A binder for the GyrI-like small molecule binding domain-containing protein from Puia has a mixed surface to cover. Aliphatic and aromatic side chains lie beside charged ones and exposed loop backbone, so burying the greasy parts has to be reconciled with finding partners for the polar ones. We start from a helical minibinder of 92 residues. All structures and binding effects here are computed rather than measured, and may be mistaken.

Target sequence: MLIRTHPFMNVLYTARQARLGDLQSYAGTVVRDLYRYVADLDLLVCGPQYWFYYGVDGRPDTKFTLEVALPVEGKIPTALLPYFKQIPAFRCLSSRYEGPWEGIAQEYEKMMQHIKENQLRMNGIYAESFLHIDTDHPDNQITEILIGLC

Starting binder: MDEEIEEILEEFEEIAREMEEALESGDPDLREKAREYIRRIRELMRRLFRFPPDERFTEILMQLNLLLYVAYLFLTGYDDDEKEEFRRILRR

Modelled complex:
């Protein structure tokens, strides 16, 4: 785990209201909508896929905003301007988790313990960056978990 | 199993294999090849949209997106740490 500044990004994104308890039932649709734009555009993908969680409290029923975001370069068509935004640089606790996605929740628990032990203050940003995806060998997957700090 | 899905998976594997070979051989045309890889990857994504959304096809799209990111770095430049990460992505 380390504290760092996550850099500024220009992203193409899609968003919906979500709940942790049923996230898997519609997460695939959110991701798919994002990639439809990528397939047809002159935009260059310049980083990994991100998931941003706004308003989570750990309970399965709490509604939050899920944003799936993709760093891009290039000219944004006018029709897509509502799905384009800038994510400012932010201070965060970062952990590179290697393993199946089911283990991400336990890594968050370790990071929350570290935050408590070091008296760090969270700013409400929770994010995941999918650096390596291998559905045939899930133990080899790499996900960077980011918890925003004040 | 749908024969079109198998063709898509075969082309995905072939693109990844070609990218790995170009990376390891130090191919002087890597930048030009990167543009062709991007075109081929986008075509596979478009073919997958003919199928209803499900978890398997979404996971393939996410992996194709990682190939797009690798091709972007072929096009724009990469360092030794990035090269090591590419090997993980390009190998199954």
């Amino acid at each position: 785990m380390l504290i760092r500044t996550h850099p500024f990004m220009n992203v193409l994104y899609t968003a919906r209201q979500a709940r942790l308890g049923d996230l898997q039932s519609y997460a695939g649709t959110v991701v798919r909508d994002l990639y439809r734009y990528v397939a047809d555009l002159d935009l260059l993908v310049c980083g990994p896929q991100y998931w941003f969680y706004y308003g989570v409290d750990g309970r399965p029923d709490t509604k939050f905003t899920l944003e799936v975001a993709l760093p891009v370069e290039g000219k944004i068509p006018t029709a897509l301007l509502p799905y384009f935004k800038q994510i400012p640089a932010f201070r965060c606790l970062s952990s590179r988790y290697e393993g199946p996605w089911e283990g991400i929740a336990q890594e968050y628990e370790k990071m929350m313990q570290h935050i408590k032990e070091n008296q760090l203050r969270m700013n409400g940003i929770y994010a995941e960056s999918f650096l390596h995806i291998d559905t045939d060998h899930p133990d080899n997957q790499i996900t960077e978990i980011l918890i925003g700090l004040c | 199993m749908d024969e079109e899905i198998e063709e898509i998976l075969e082309e995905f594997e072939e693109i990844a294999r070609e990218m790995e070979e170009a990376l390891e051989s130090g191919d002087p045309d890597l930048r030009e090849k990167a543009r062709e890889y991007i075109r081929r990857i986008r075509e596979l994504m478009r073919r997958l949209f003919r199928f209803p959304p499900d978890e398997r096809f979404t996971e393939i799209l996410m992996q194709l997106n990682l190939l797009l990111y690798v091709a972007y770095l072929f096009l724009t430049g990469y360092d030794d740490d990035e090269k090591e990460e590419f090997r993980r992505i390009l190998r199954r």

What happens with N65→T + Y69→F, both in the binder's third helix?

Result: the candidate ranks far worse. In the parent sequence, N65 hydrogen-bonds to target Y35, and Y69 lies against the target's C46, G47 and P48 loop. The edits shorten one side chain and remove the other's hydroxyl, but the model finds no reliable placement, so neither new contacts nor blame can be assigned.

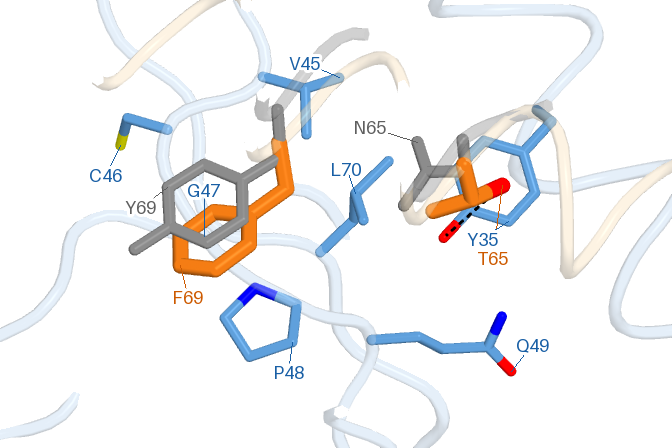
N65→T + Y69→F near target Y35 and C46 to P48, with old side chains in gray, new ones in orange and target residues in blue. Only one of the repeated predictions is pictured each time, with dashes for its possible hydrogen bonds; the text goes by what most predictions agree on, which may be fewer bonds.

How does L61→M fare in the same helix?

Result: the modelled interface improves. Leucine touches target Y35, while methionine keeps that contact and reaches V31 too. Its longer, unbranched chain probably fits this hydrophobic face of the target helix more easily. Nearby contacts shift as well, with binder F57 meeting target R32 and binder P53 meeting G28 and T29. M61 joins the parent sequence.

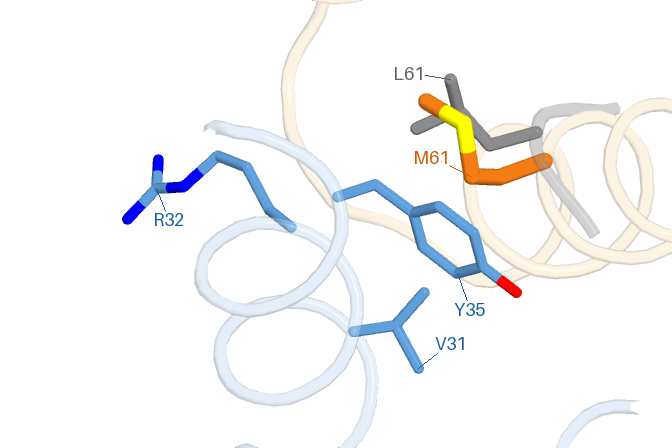
L61→M beside target V31, R32 and Y35.

What does R56→L do near the start of the third helix?

Result: predicted binding is essentially unchanged. Neither arginine nor leucine makes a lasting contact with the target, which likely explains why the charge matters so little. The parent sequence keeps R56.

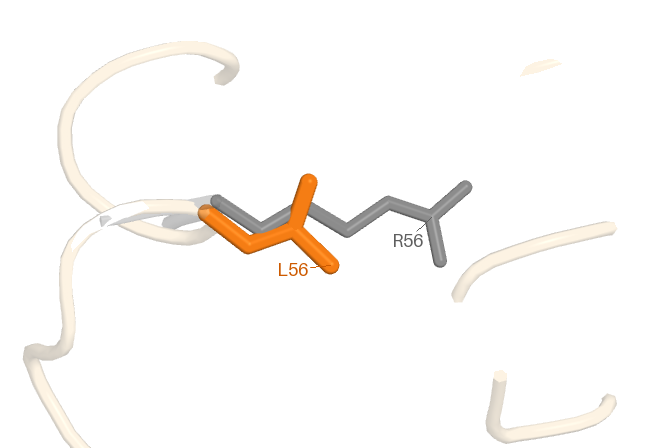
R56→L, with no target residue close enough to be drawn.

What about L66→N, midway along that helix?

Result: it underperforms in silico. Leucine rests against target L131, H132 and I133. Asparagine instead hydrogen-bonds to the backbone of target F130 and I133, while binder N65 loses a bond to the backbone of target G47. An amide pays to shed its water, and the new bonds apparently do not cover that cost and the lost nonpolar packing. L66 stays.

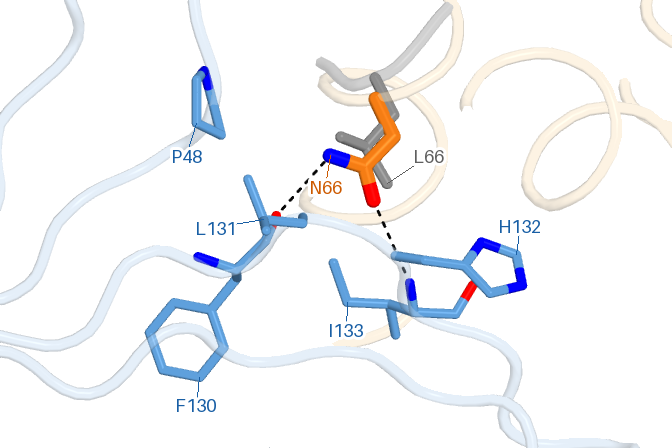
L66→N beside target F130, L131, H132 and I133.

How do the neighbouring edits T58→I + E59→M compare with the parent sequence?

Result: the pair ranks better. Threonine touches only target V31, whereas isoleucine also covers A27, G28 and W51. Glutamate lies against target T135, and methionine adds W101 and I133. Replacing polar groups beside these largely hydrophobic residues plausibly buries more nonpolar surface, though the edits cannot be credited separately. Both are carried forward alongside M61.

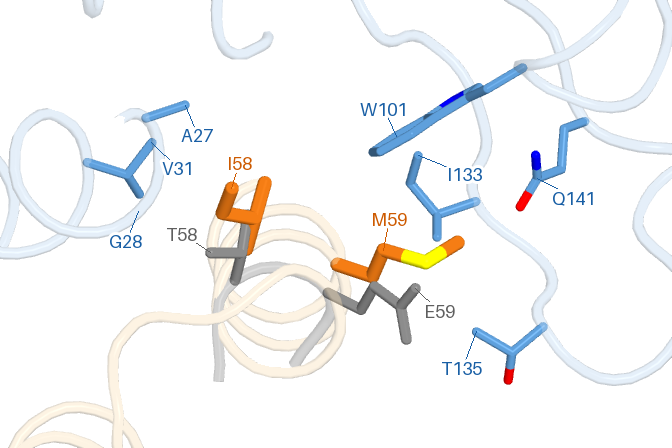
T58→I + E59→M among target A27, G28, V31, W101, I133 and T135.

What follows from Y69→N + Y72→W, a helical turn apart?

Result: the modelled interface deteriorates sharply. Binder Y69 covers target C46 to P48, and Y72 touches target L44 and C46 while hydrogen-bonding to E73. One ring disappears and the other grows and loses its hydroxyl. Either could be disruptive, but the prediction gives no trustworthy complex to inspect. Both tyrosines remain.

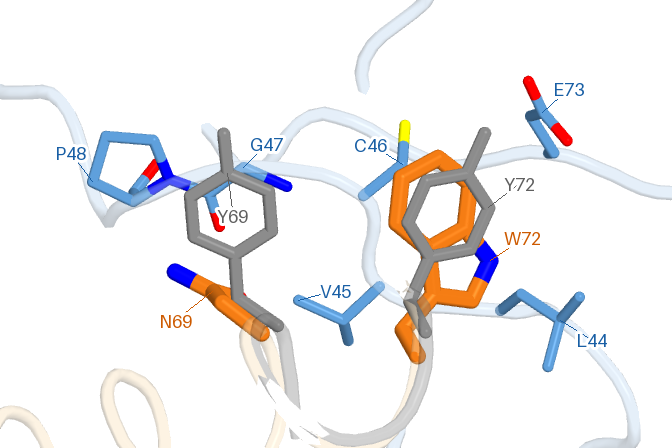
Y69→N + Y72→W laid onto the parent's pose, near target L44 to P48 and E73.

How does R42→K + Y69→F, spanning the second and third helices, turn out?

Result: the candidate ranks about level with the parent sequence. Like arginine, lysine touches target A39 and donates hydrogen bonds to the backbone of L41 and L43, and it also reaches V38. Phenylalanine covers target C46 to P48 just as tyrosine does, suggesting that the hydroxyl is dispensable here. Neither edit is kept.

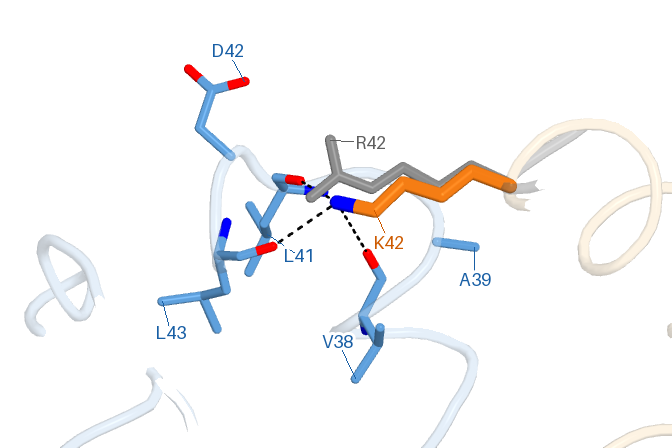
R42→K beside target V38, A39, L41 and L43.

What is the effect of Y69→I alone?

Result: predicted binding is greatly reduced. Isoleucine leaves the target's C46 to P48 loop and sits against V31 and Y35, implying that the binder has shifted. Binder E85 also loses its salt bridge to target R96. A flat ring may seat against glycine and proline in a way that a short, branched chain cannot. Y69 is retained.

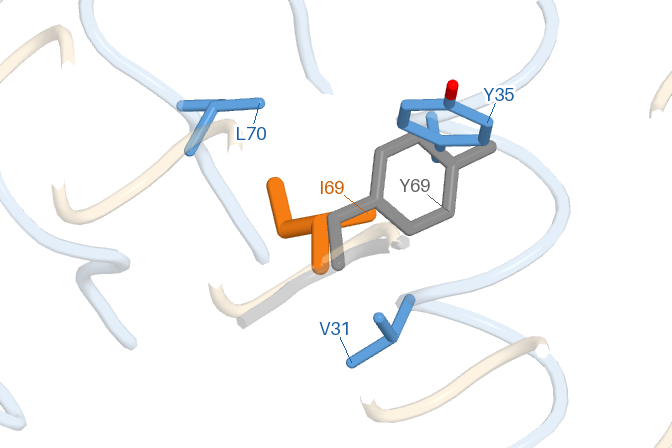
Y69→I near target V31, Y35 and L70, with the old binder laid onto the new pose.

And N65→T by itself?

Result: the ranking holds roughly steady. Threonine preserves the hydrogen bond and packing with target Y35, giving up asparagine's bond to the G47 backbone but touching P48. A small polar residue seems sufficient, and N65 stays. Both edits of the first candidate have now been tolerated separately, so its poor showing may reflect their combination or the earlier parent sequence.

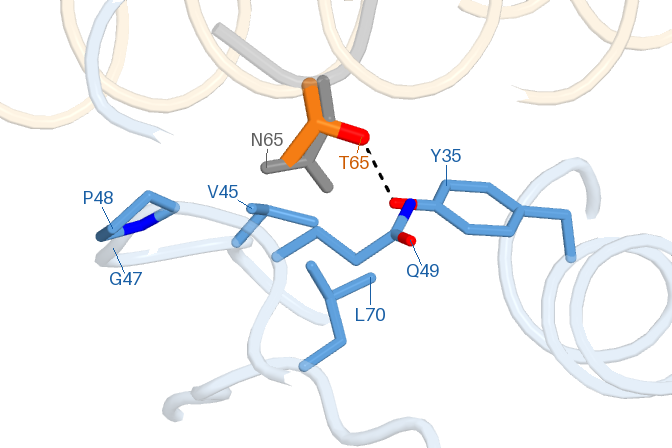
N65→T near target Y35, G47 and P48.

Where does L68→A, in the third helix, leave the design?

Result: it performs much like the parent sequence in silico. Leucine leans on target V45, which alanine only grazes, and binder L75 loses touch with target L44. This packing appears to contribute little, but trimming it brings no gain, so L68 remains.

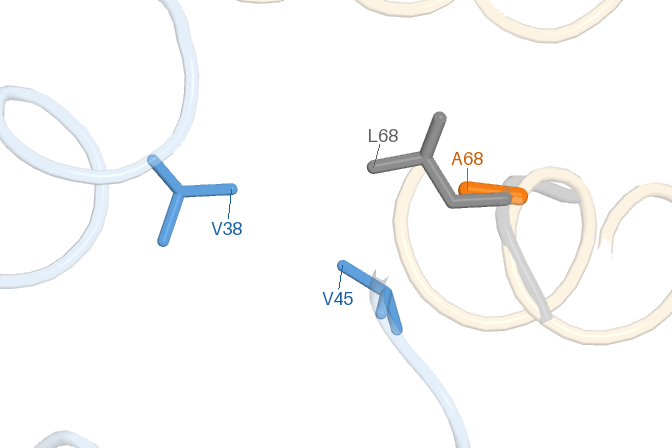
L68→A near target V38 and V45.

What comes of Q63→N + I89→T, in the third and fourth helices?

Result: the pair is expected neither to help nor to hurt. The shorter amide still meets target I133, and threonine skims target L131 and H132 as lightly as isoleucine does. With so little altered at either position, a tie is understandable. The parent sequence stands.

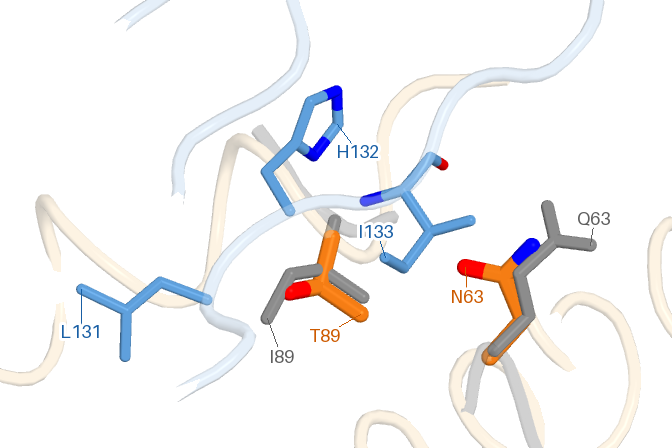
Q63→N + I89→T near target L131, H132 and I133.

How does the third helix respond to M62→I?

Result: predicted binding stays about the same. Methionine nestles among target Q49, W51, W101, F130 and I133, and isoleucine keeps all but W51. This aromatic-rich patch seems to accept a different hydrophobic shape. M62 is kept.

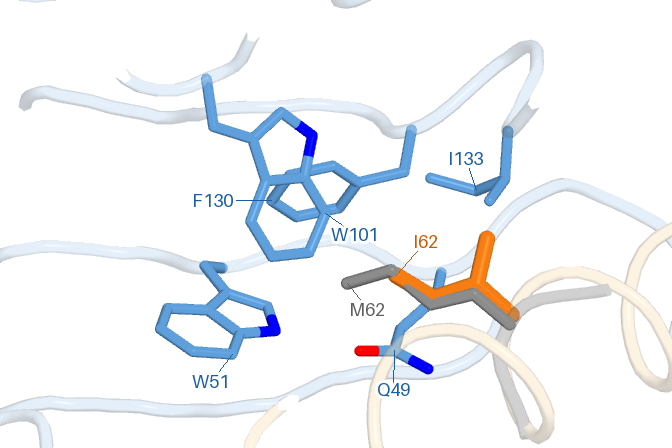
M62→I among target Q49, W51, W101, F130 and I133.

What does the model make of M62→R + Y72→M?

Result: the candidate ranks far below the parent sequence, with no dependable binding arrangement. Arginine would bring a charge to the aromatic patch that binder M62 fills. Methionine at 72 would remove the ring beside target L44 and C46 and the hydrogen bond to E73. Either could be responsible, and neither is adopted.

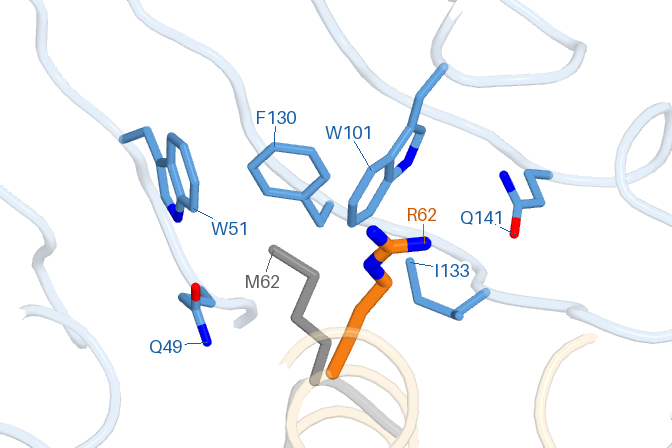
M62→R laid onto the parent's pose, among target Q49, W51, W101, F130 and I133.

How does R46→Q + F57→I, in the second and third helices, perform?

Result: this combination is expected to hurt. Glutamine keeps arginine's hydrogen bond to the backbone of target A39, but the salt bridge to D40 becomes a neutral hydrogen bond. Isoleucine gives up phenylalanine's contact with target R32. The lost charge pair, the lost ring against arginine, or both could explain the decline. R46 and F57 stay.

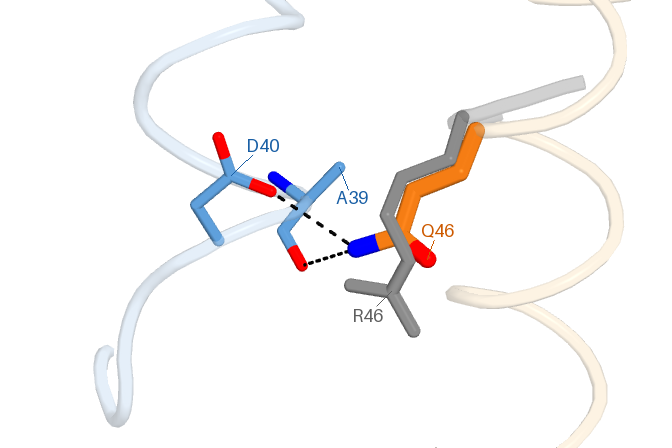
R46→Q beside target A39 and D40.

What about M62→V + R88→H, in the third and fourth helices?

Result: the ranking hardly moves. Valine retains only target F130 and I133 from methionine's patch, while binder I58 picks up W101. Histidine gives up arginine's packing on target I142 and just brushes H132, but it also removes a positive charge from beside target R96. Losses and gains may cancel, and the parent sequence is unchanged.

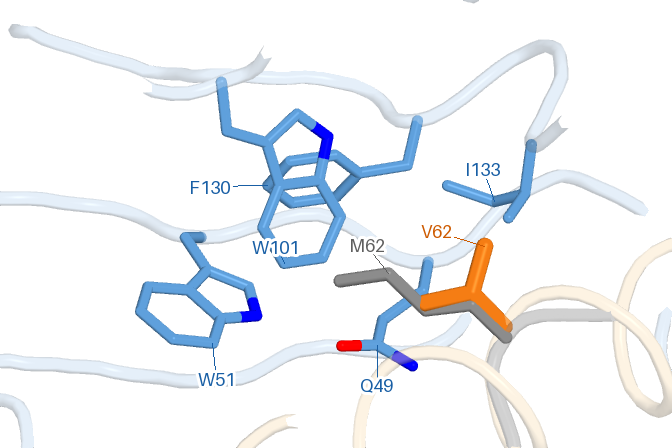
M62→V near target Q49, W51, W101, F130 and I133.

How does the third helix take L66→V + Y69→L?

Result: the candidate underperforms badly in silico. Valine makes only glancing contact with target F130 to I133, where leucine sits against L131 and H132. The new leucine at 69 still touches target C46 to P48, so reaching that loop does not guarantee a good rank. Looser packing at 66 or the missing ring at 69 may be the cause. Both edits are dropped.

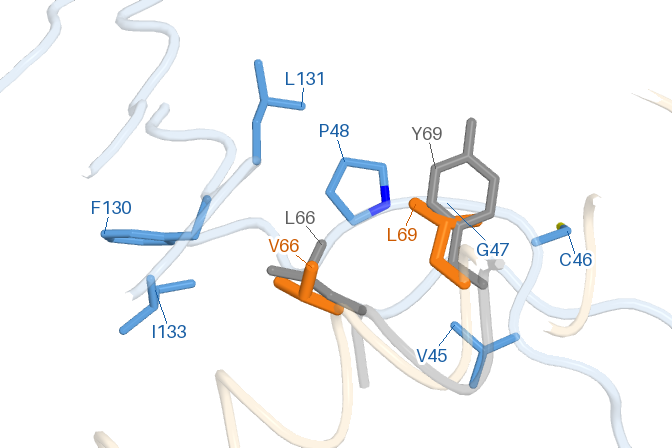
L66→V + Y69→L near target C46 to P48, F130, L131 and I133.

What does M62→L change?

Result: predicted binding is about equal to the parent's. Like isoleucine, leucine keeps target Q49, W101, F130 and I133 and lets go of W51. Nonpolar character again seems to matter more than exact shape. Methionine remains.

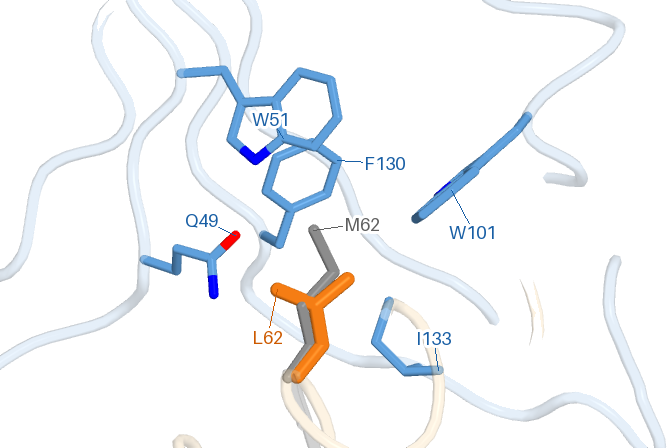
M62→L among target Q49, W51, W101, F130 and I133.

How does R46→Q + E55→L, in the second and third helices, rank?

Result: the modelled interface deteriorates markedly. Glutamine now only skims target R36 and A39, losing arginine's bonds to A39 and D40, and binder R42 loses its hydrogen bond to the backbone of target L41. Leucine at 55 settles on target W101, which glutamate hardly reaches. Both candidates carrying R46→Q rank lower, which hints that the salt bridge matters, though neither isolates it. The edits are discarded.

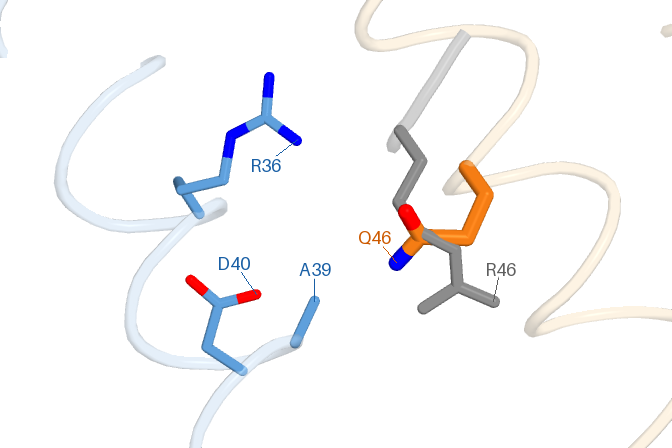
R46→Q near target R36, A39 and D40.

The best design overall carries T58→I + E59→M + L61→M. It ranks far better than the start, and its interface is predicted with confidence.

Final binder: MDEEIEEILEEFEEIAREMEEALESGDPDLREKAREYIRRIRELMRRLFRFPPDERFIMIMMQLNLLLYVAYLFLTGYDDDEKEEFRRILRR

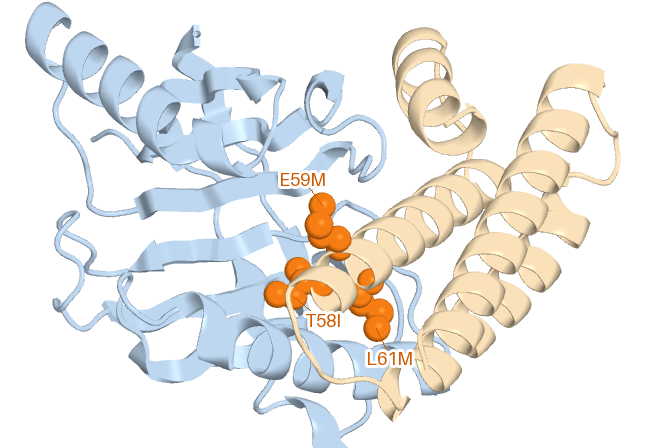
The whole final complex, with the target pale blue, the binder pale orange and the side chains that differ from the start as orange spheres.

For this target, the predictions favor a hydrophobic face on the binder's third helix. Methionine at 61 spans target V31 and Y35, while isoleucine at 58 and methionine at 59, tested together, cover the surface from A27 and V31 to W51, W101 and I133. Position 62 accepts methionine, leucine or isoleucine, and valine in one pairing. Leucine suits 66, and 69 does best with an aromatic ring against target C46 to P48.

Around that core, the predictions favor a small hydrogen-bonding residue at 65 for target Y35 and a positive donor at 42 for the backbone of L41 and L43. Binder R46, F57 and Y72, facing target D40, R32 and E73 respectively, are prudent to keep, although each was only replaced alongside another edit. Positions 56, 63, 68, 88 and 89 look more forgiving. The changes to avoid are asparagine at 66 and loss of the ring at 69, with caution also over a charge at 62 and over pairing threonine at 65 with phenylalanine at 69.